# Shaping a nanobody against an Arthrobacter Asp23/Gls24 protein

The target is an Asp23/Gls24 family envelope stress response protein from an unclassified Arthrobacter, possibly just one domain of it.

Target sequence: MSKDQLALRVEEIITGVEGVAGLYPARSAILAGIARTLGADETLVDVDVSGSRLAVRARIAALTDTAAPRLVREVAAAIRAGLAREPDTSSLQVTVEITVCGFADTQFS

The binder is a nanobody that starts from this sequence: EVQLVESGGGLVQTGGSLRLSCTASGSLFRHMPLGWYRQVPGTQYELVAGIVGGVNTKYEDSVKGRFTISRDNAKNTLYLQMNSLKPEDTGMYYCAGKLFGEEAKSWGQGTQVTVSS

Predicted complex (target, then binder):
Amino acid sequence: MSKDQLALRVEEIITGVEGVAGLYPARSAILAGIARTLGADETLVDVDVSGSRLAVRARIAALTDTAAPRLVREVAAAIRAGLAREPDTSSLQVTVEITVCGFADTQFS
Amino acid sequence: EVQLVESGGGLVQTGGSLRLSCTASGSLFRHMPLGWYRQVPGTQYELVAGIVGGVNTKYEDSVKGRFTISRDNAKNTLYLQMNSLKPEDTGMYYCAGKLFGEEAKSWGQGTQVTVSS
Repeated sequence: MSKDQLALRVEEIITGVEGVAGLYPARSAILAGIARTLGADETLVDVDVSGSRLAVRARIAALTDTAAPRLVREVAAAIRAGLAREPDTSSLQVTVEITVCGFADTQFS
Repeated sequence: EVQLVESGGGLVQTGGSLRLSCTASGSLFRHMPLGWYRQVPGTQYELVAGIVGGVNTKYEDSVKGRFTISRDNAKNTLYLQMNSLKPEDTGMYYCAGKLFGEEAKSWGQGTQVTVSS
């Protein structure tokens, strides 16, 4: 599984968790100021593999009535469970960093 | 750059139905809050319906119970099912959205809906 395929898998896991409204762009896309022009190859989750370690970082939007600390724990648990089921990642030491960056009720104005 | 293309507009009589579609380019469709907006000439755009995530929807009061917004992430397509159409629903309908953290929405070109009495 490629780094990009792994990032897309993690995106699917995150967006499947109740209370998640969506994902913010990765830190690198923010620094480049290219969010409006994001192409097919860009991912919203940062994934780094170093030796036997896998680091996952994601910035999420929560639904307005969601308790953020609980959501962070549930998202992290879902990622760990999903990666433990994948042959390419089941033996890796997974570190997960989830940040709630905002809430959904302002995206339509 | 995300491109949005609307289709499905047309002429329909009062009480009729139409289904609008909006197809998006790119891999980030599933992460975009998306909405349908309409404009009657000489007026401002108004949100008709919006969707965030899989199930979180918002509707303008005048369309509640008549219109249904939905999305199919596998097809990169946003839908608006419009039932019990009224002449006041006549206008140009646009799909639009932005990723979280973006300042400006991407807009489609629009599709005309005309409801005759």

Numbering runs sequentially along each chain, not by an antibody scheme. The site spans the target's helix around E11, a strand at A21 to L23, the stretch from Y24 to L44, and the tail around F108. Every structure and binding effect here is a prediction, not a measurement. Substitutions are in the nanobody, and each mutant is compared with the baseline, the best design so far.

## G to Y at position 50, G to W at 53, F to V at 100

Problem. In CDR2, G50 grazes the target's F108 and G53 its A21. In CDR3, F100 lies against target A21 to Y24, A61 and Q107. What do these substitutions do together?

Solution. Predicted binding is greatly reduced, and no reliable pose emerges. Valine may underfill the phenylalanine's place, or the new rings may crowd CDR2; the effects cannot be separated.

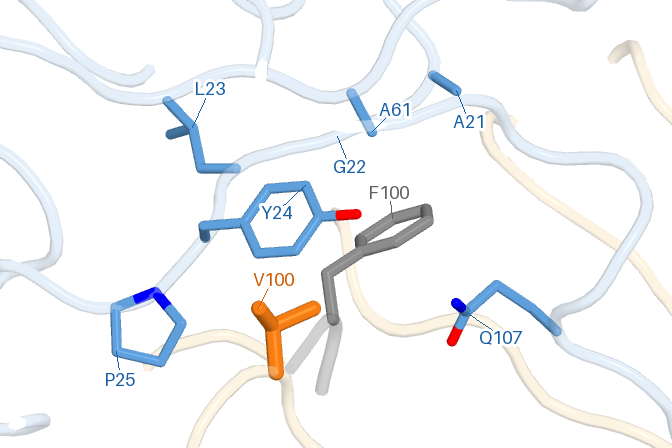
F to V at position 100, overlaid on the baseline pose near target A21 to P25, A61 and Q107, with the old side chain gray, the new one orange and target residues blue. In every panel, a dashed line is a polar contact in that particular model; the text counts only contacts that most of the models share.

## I to T at position 51

Problem. I51 in CDR2 only brushes the target's F108. How does a smaller, polar residue fare?

Solution. The mutant ranks worse and cannot be placed with confidence. So faint a contact hardly explains this; isoleucine may instead support the nanobody's own fold.

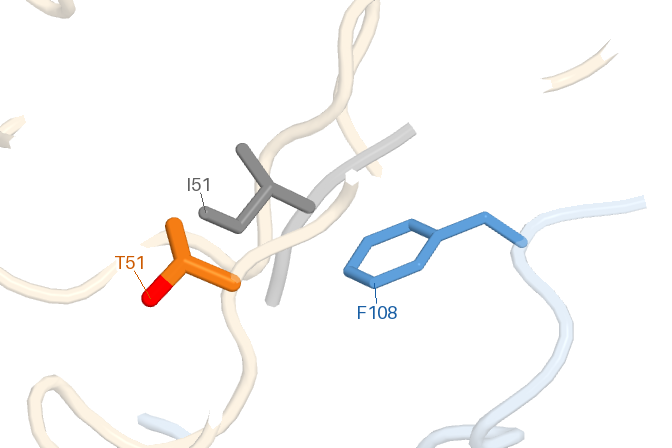
I to T at position 51, beside target F108.

## G to I at position 101

Problem. G101 in CDR3 skims the target's Y24. What does a branched hydrophobic side chain do here?

Solution. It comes out behind in the prediction, with an uncertain pose. Isoleucine may not fit the loop as it currently sits.

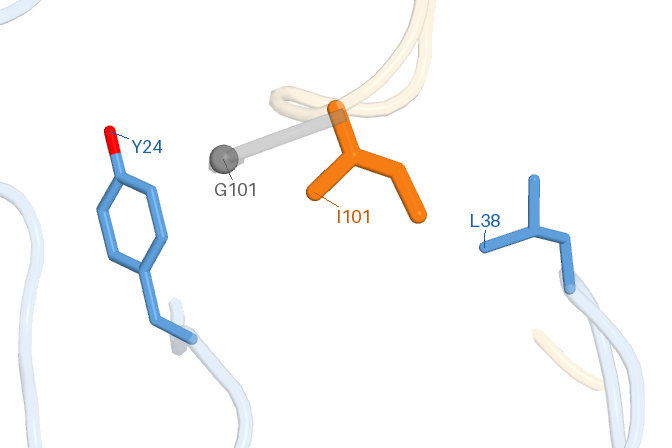
G to I at position 101, near target Y24 and L38.

## G to R at position 54, E to D at 102, K to D at 105

Problem. G54 has no steady partner, E102 grazes the target's A35, and K105 hydrogen-bonds to the backbone of target S109. How does the rearranged charge fare?

Solution. This mutant ranks far worse and has no dependable pose. Aspartate cannot donate lysine's hydrogen bond, which is one possible cause among these changes.

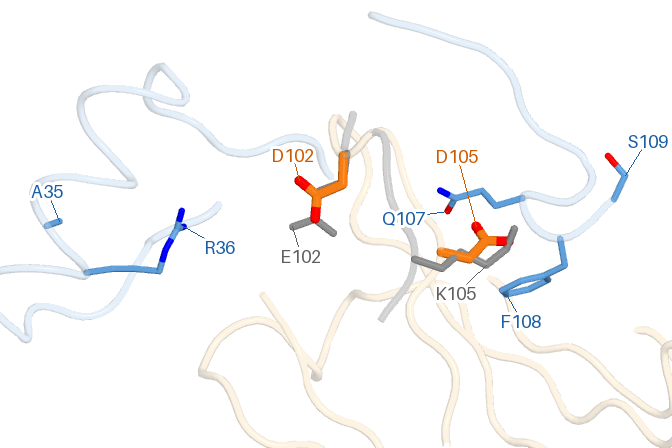
K to D at position 105 and E to D at 102, with target A35, R36 and Q107 to S109.

## P to E at position 33, G to F at 35

Problem. In CDR1, P33 rests on the target's Q107 and G35 just reaches its F108. What follows from an acid and an aromatic ring?

Solution. Predicted binding is improved, and the mutant becomes the baseline. F35 meets target F108, while E33 finds no steady partner. The pose shifts: binder V55 reaches target E18, binder N56 bonds to the backbone of target G19, and binder H31 trades its packing against target E11 and L44 for L38. Ring contact or the new seating could be responsible, and neither substitution earns sole credit.

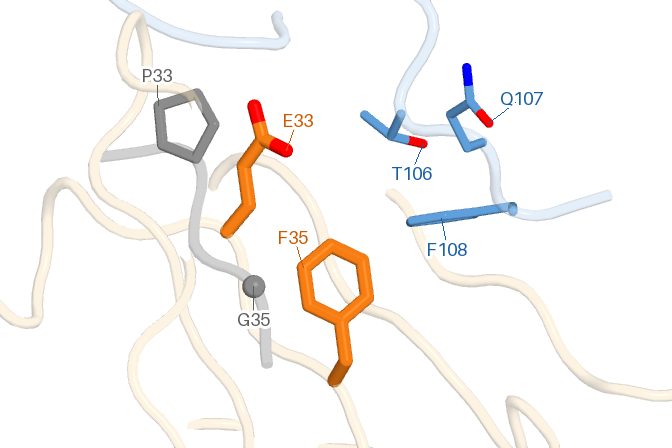
P to E at position 33 and G to F at 35, with target T106 to F108.

## G to I at position 101, alongside E33 and F35

Problem. G101 now has no stable target contact. How does isoleucine fare in this setting?

Solution. The mutant falls far behind in the prediction. I101 reaches the target's L31 and new backbone hydrogen bonds form elsewhere, but binder F100 loses target A21 and I34. The added contact may come at its neighbor's expense.

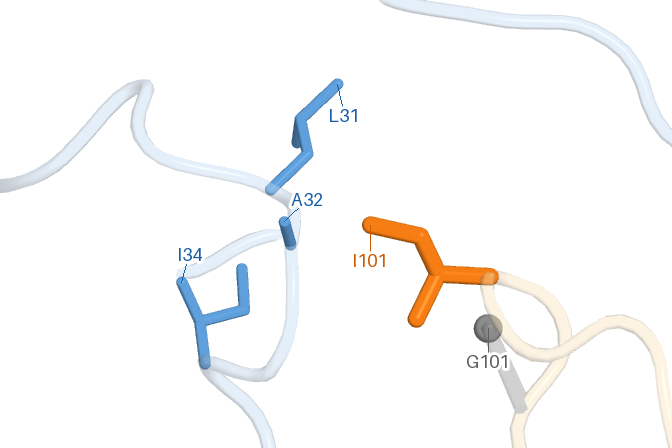
G to I at position 101, with target L31, A32 and I34.

## H to R at position 31

Problem. The binder's H31 leans on the target's L38. What does a longer, positive side chain do?

Solution. It ranks better, and R31 joins the baseline. The pose shifts as arginine forms a salt bridge with target E11, hydrogen-bonds to the backbone of E42 and lies along L44. Its reach and charge probably suit this acidic patch enough to outweigh lost contacts with target I34, A35 and L38.

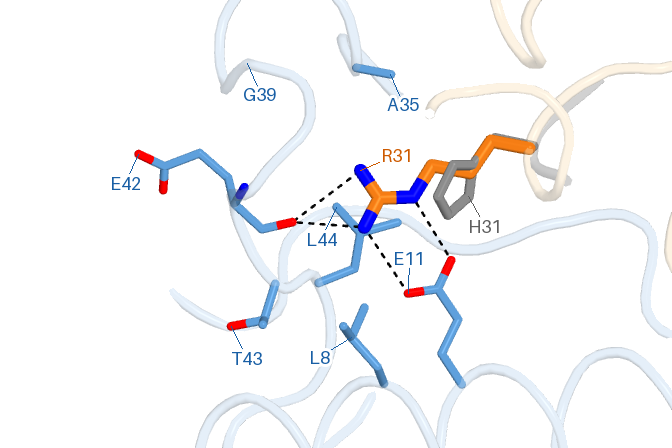
H to R at position 31, with target residues including E11, E42 and L44.

## K to W at position 98

Problem. K98 in CDR3 holds no steady contact with the target. What happens with tryptophan?

Solution. Predicted binding is sharply reduced, with no trustworthy pose. Contacts do not explain the loss, though a bulky ring might distort CDR3.

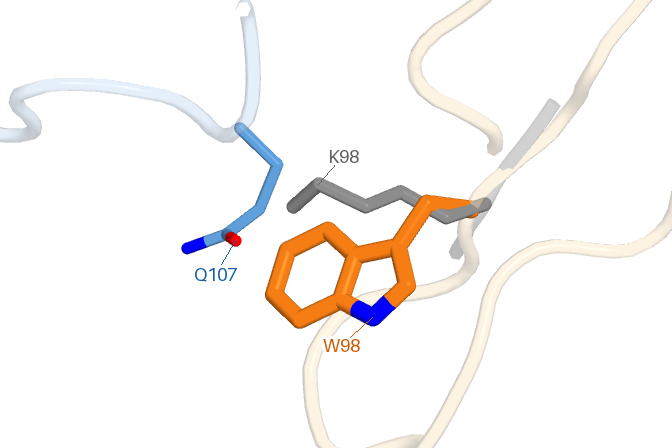
K to W at position 98, near target Q107.

## K to W at position 98, G to I at 101

Problem. K98 still lacks a partner, and G101 grazes the target's G33. How do the substitutions behave as a pair?

Solution. The pair ranks far worse, and its placement is uncertain. Isoleucine evidently does not make up for tryptophan.

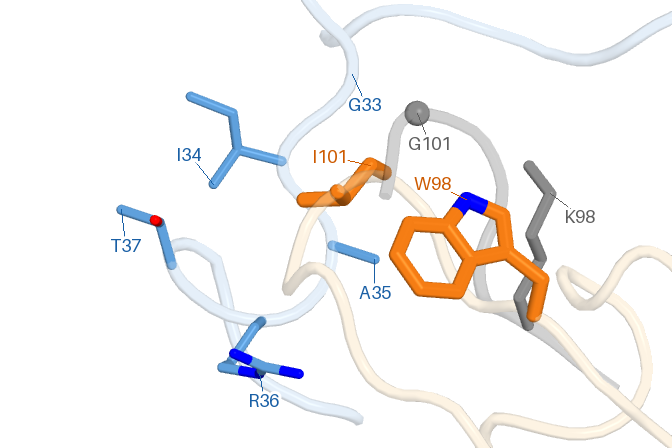
K to W at position 98 and G to I at 101, overlaid on the baseline pose near target G33 to T37.

## F to G at position 35, G to R at 54, G to I at 101

Problem. F35 sits against the target's F108, G54 shares a backbone hydrogen bond with its T15, and G101 skims its G33. What is the net effect?

Solution. The mutant comes out ahead in the prediction, and all three substitutions enter the baseline. R54 lies along the target helix at E12, T15 and G16, with a salt bridge to E12 and hydrogen bonds to E12 and T15. I101 meets target A32. G35 only grazes target F108, which binder E33 now contacts, and binder E102 reaches target R36. Binder R30 loses its salt bridge to target E11.

Arginine plausibly anchors the helix, but nothing isolates it. R54 and I101 both appeared in losing mutants, so their value likely depends on their surroundings.

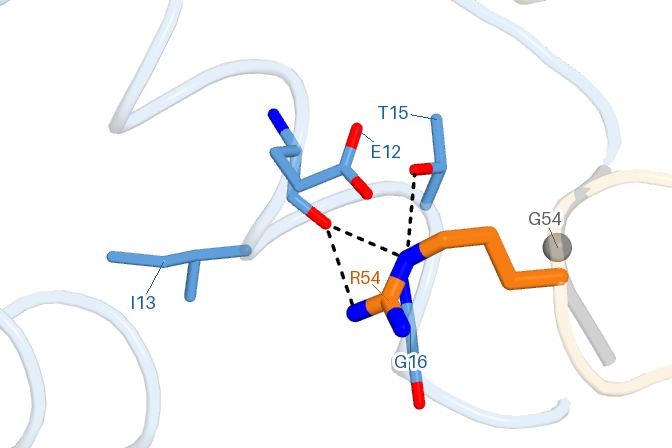
G to R at position 54, with target E12, I13, T15 and G16.

## I to T at position 51, L to D at 99

Problem. I51 brushes the target's F108, and L99 rests against its R36. What comes of making both polar?

Solution. Predicted binding drops steeply, leaving no reliable pose. Aspartate might pair with arginine in principle, but it gives up leucine's nonpolar surface. T51 has already lost on its own, so the blame is uncertain.

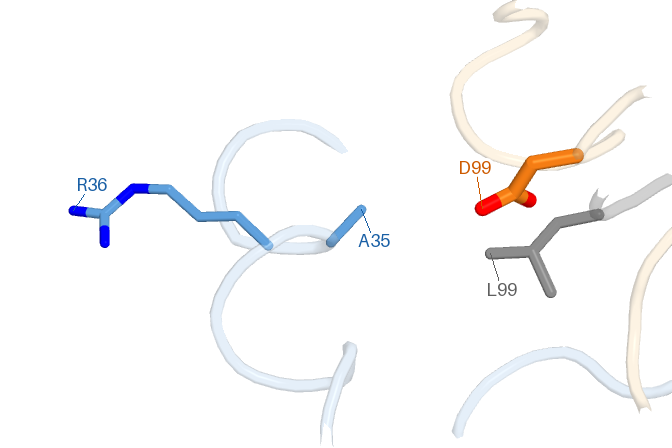
L to D at position 99, with target A35 and R36.

## E to P at position 33, K to L at 98, I to G at 101

Problem. E33 hydrogen-bonds to the backbone of target Q107 and contacts F108. K98 touches target Q107, and I101 target A32. How does this combination rank?

Solution. It ranks far worse and cannot be confidently placed. Proline cannot supply glutamate's hydrogen bond and glycine removes a hydrophobic contact, so several losses may add up.

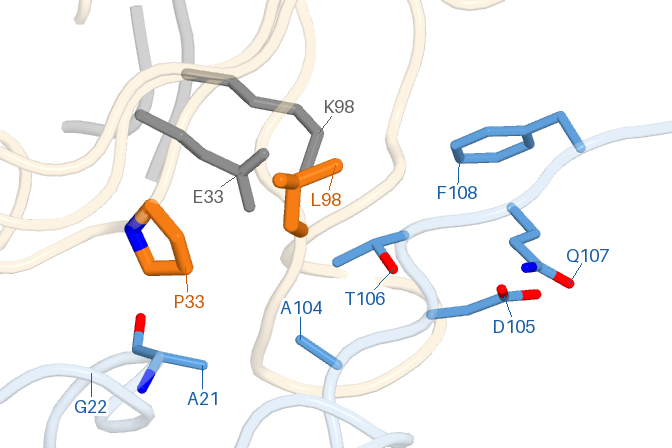
E to P at position 33 and K to L at 98, with target A21, G22 and A104 to F108.

## R to Q at position 31, V to Y at 55, G to F at 97

Problem. R31 engages the target's E11, E42 and L44, V55 covers its G16 to E18, and G97 has no steady partner. What do an amide and two rings do?

Solution. The mutant lands far behind in the prediction, without a dependable pose. Glutamine cannot form the salt bridge, and either ring might cause crowding.

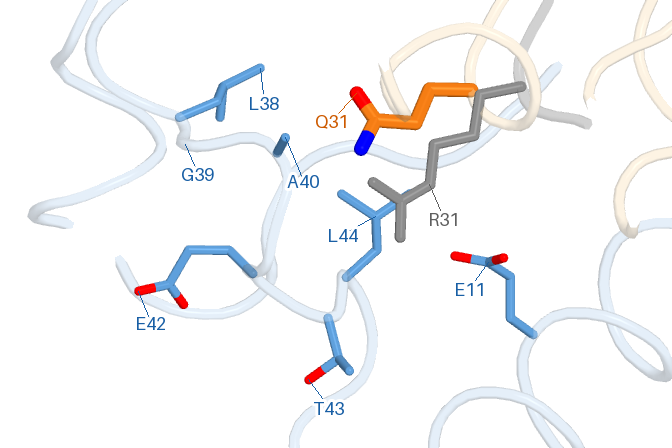
R to Q at position 31, with target residues including E11, E42 and L44.

## R to H at position 31, E to D at 102

Problem. R31 forms a salt bridge with the target's E11, and E102 with its R36. What happens when both are shortened?

Solution. Predicted binding is greatly reduced. H31 hydrogen-bonds to target E11 and touches L44, but D102 has no steady partner. Binder R30 gains a salt bridge to target E11, while binder R54 loses its bridge to E12. Reach probably matters, since aspartate keeps the charge yet misses the contact.

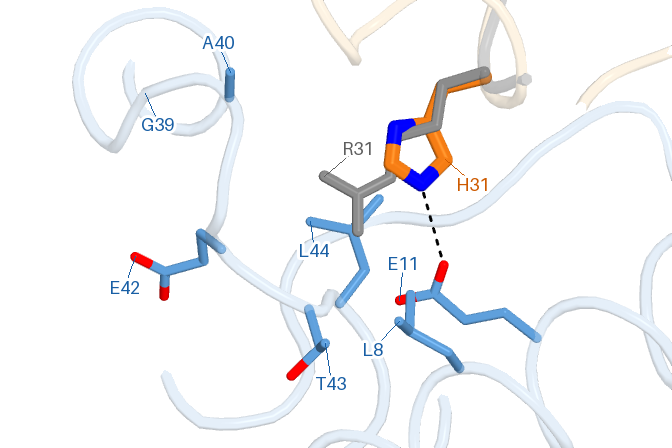
R to H at position 31, with target residues including E11, E42 and L44.

## L to Y at position 34, F to Y at 100

Problem. L34 grazes the target's F108, and F100 nestles against its G22, L23, Y24 and A61. How do tyrosines fare?

Solution. The mutant ranks far worse. Y34 still only grazes target F108. Y100 keeps target G22 and bonds to the backbone of L23 but loses the other packing, and binder E102 lets go of target R36. The hydroxyl may displace the ring, though Y34 could also disturb the fold.

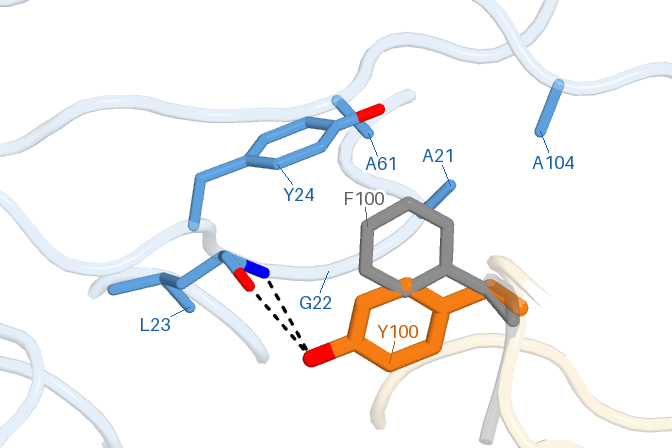
F to Y at position 100, with target A21 to Y24, A61 and A104.

## K to F at position 58

Problem. K58 in CDR2 lightly touches the target's F108. What does phenylalanine change?

Solution. Predicted binding is essentially unchanged, so the baseline stays. F58 contacts target T106 and F108, and binder F100 regains target A21, but the salt bridges to target E12 and R36 disappear. Gains and losses appear to cancel.

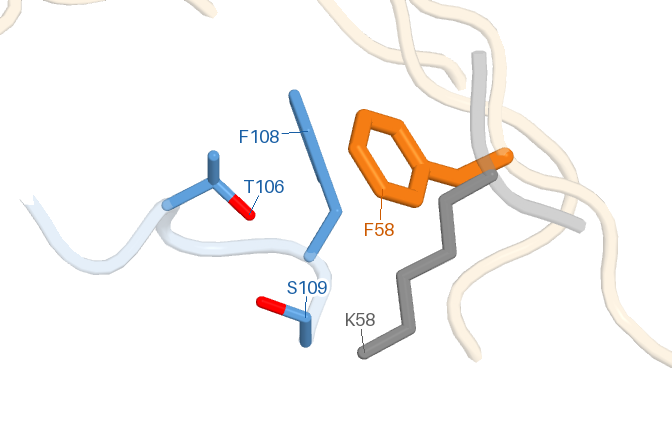
K to F at position 58, with target T106, F108 and S109.

## The resulting design

The best design differs from the start by R31, E33, R54 and I101. It ranks far better than the start, with a moderately confident predicted interface.

Final sequence: EVQLVESGGGLVQTGGSLRLSCTASGSLFRRMELGWYRQVPGTQYELVAGIVGRVNTKYEDSVKGRFTISRDNAKNTLYLQMNSLKPEDTGMYYCAGKLFIEEAKSWGQGTQVTVSS

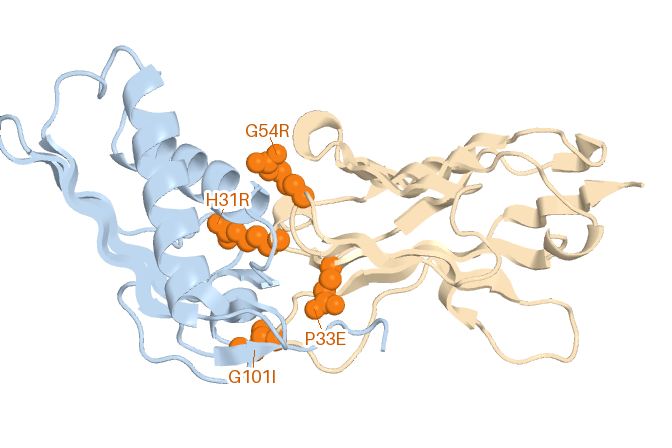
The whole final complex, with the target pale blue, the binder pale orange and side chains that differ from the start as orange spheres.

## What this target wants

The predictions favor long, charged side chains: arginine at binder position 31 for target E11, arginine at 54 for target E12, and glutamate at 102 for target R36. Only R31 is supported by a substitution made alone.

They also favor nonpolar contact from CDR3, with F100 on the target's G22 to Y24 and A61, L99 against R36 and, in the final setting, I101 on A32. Binder E33, Y37, L47 and V52 surround target F108, while binder V55 and N56 hold the loop around target E18.

The predictions disfavor threonine at 51, tryptophan at 98, and isoleucine at 101 without its accompanying changes. Mutants that shorten 31 or 102, or replace F100, also lose, though always with other substitutions present. Extra packing brings no predicted gain here when it costs the salt bridges to target E12 and R36.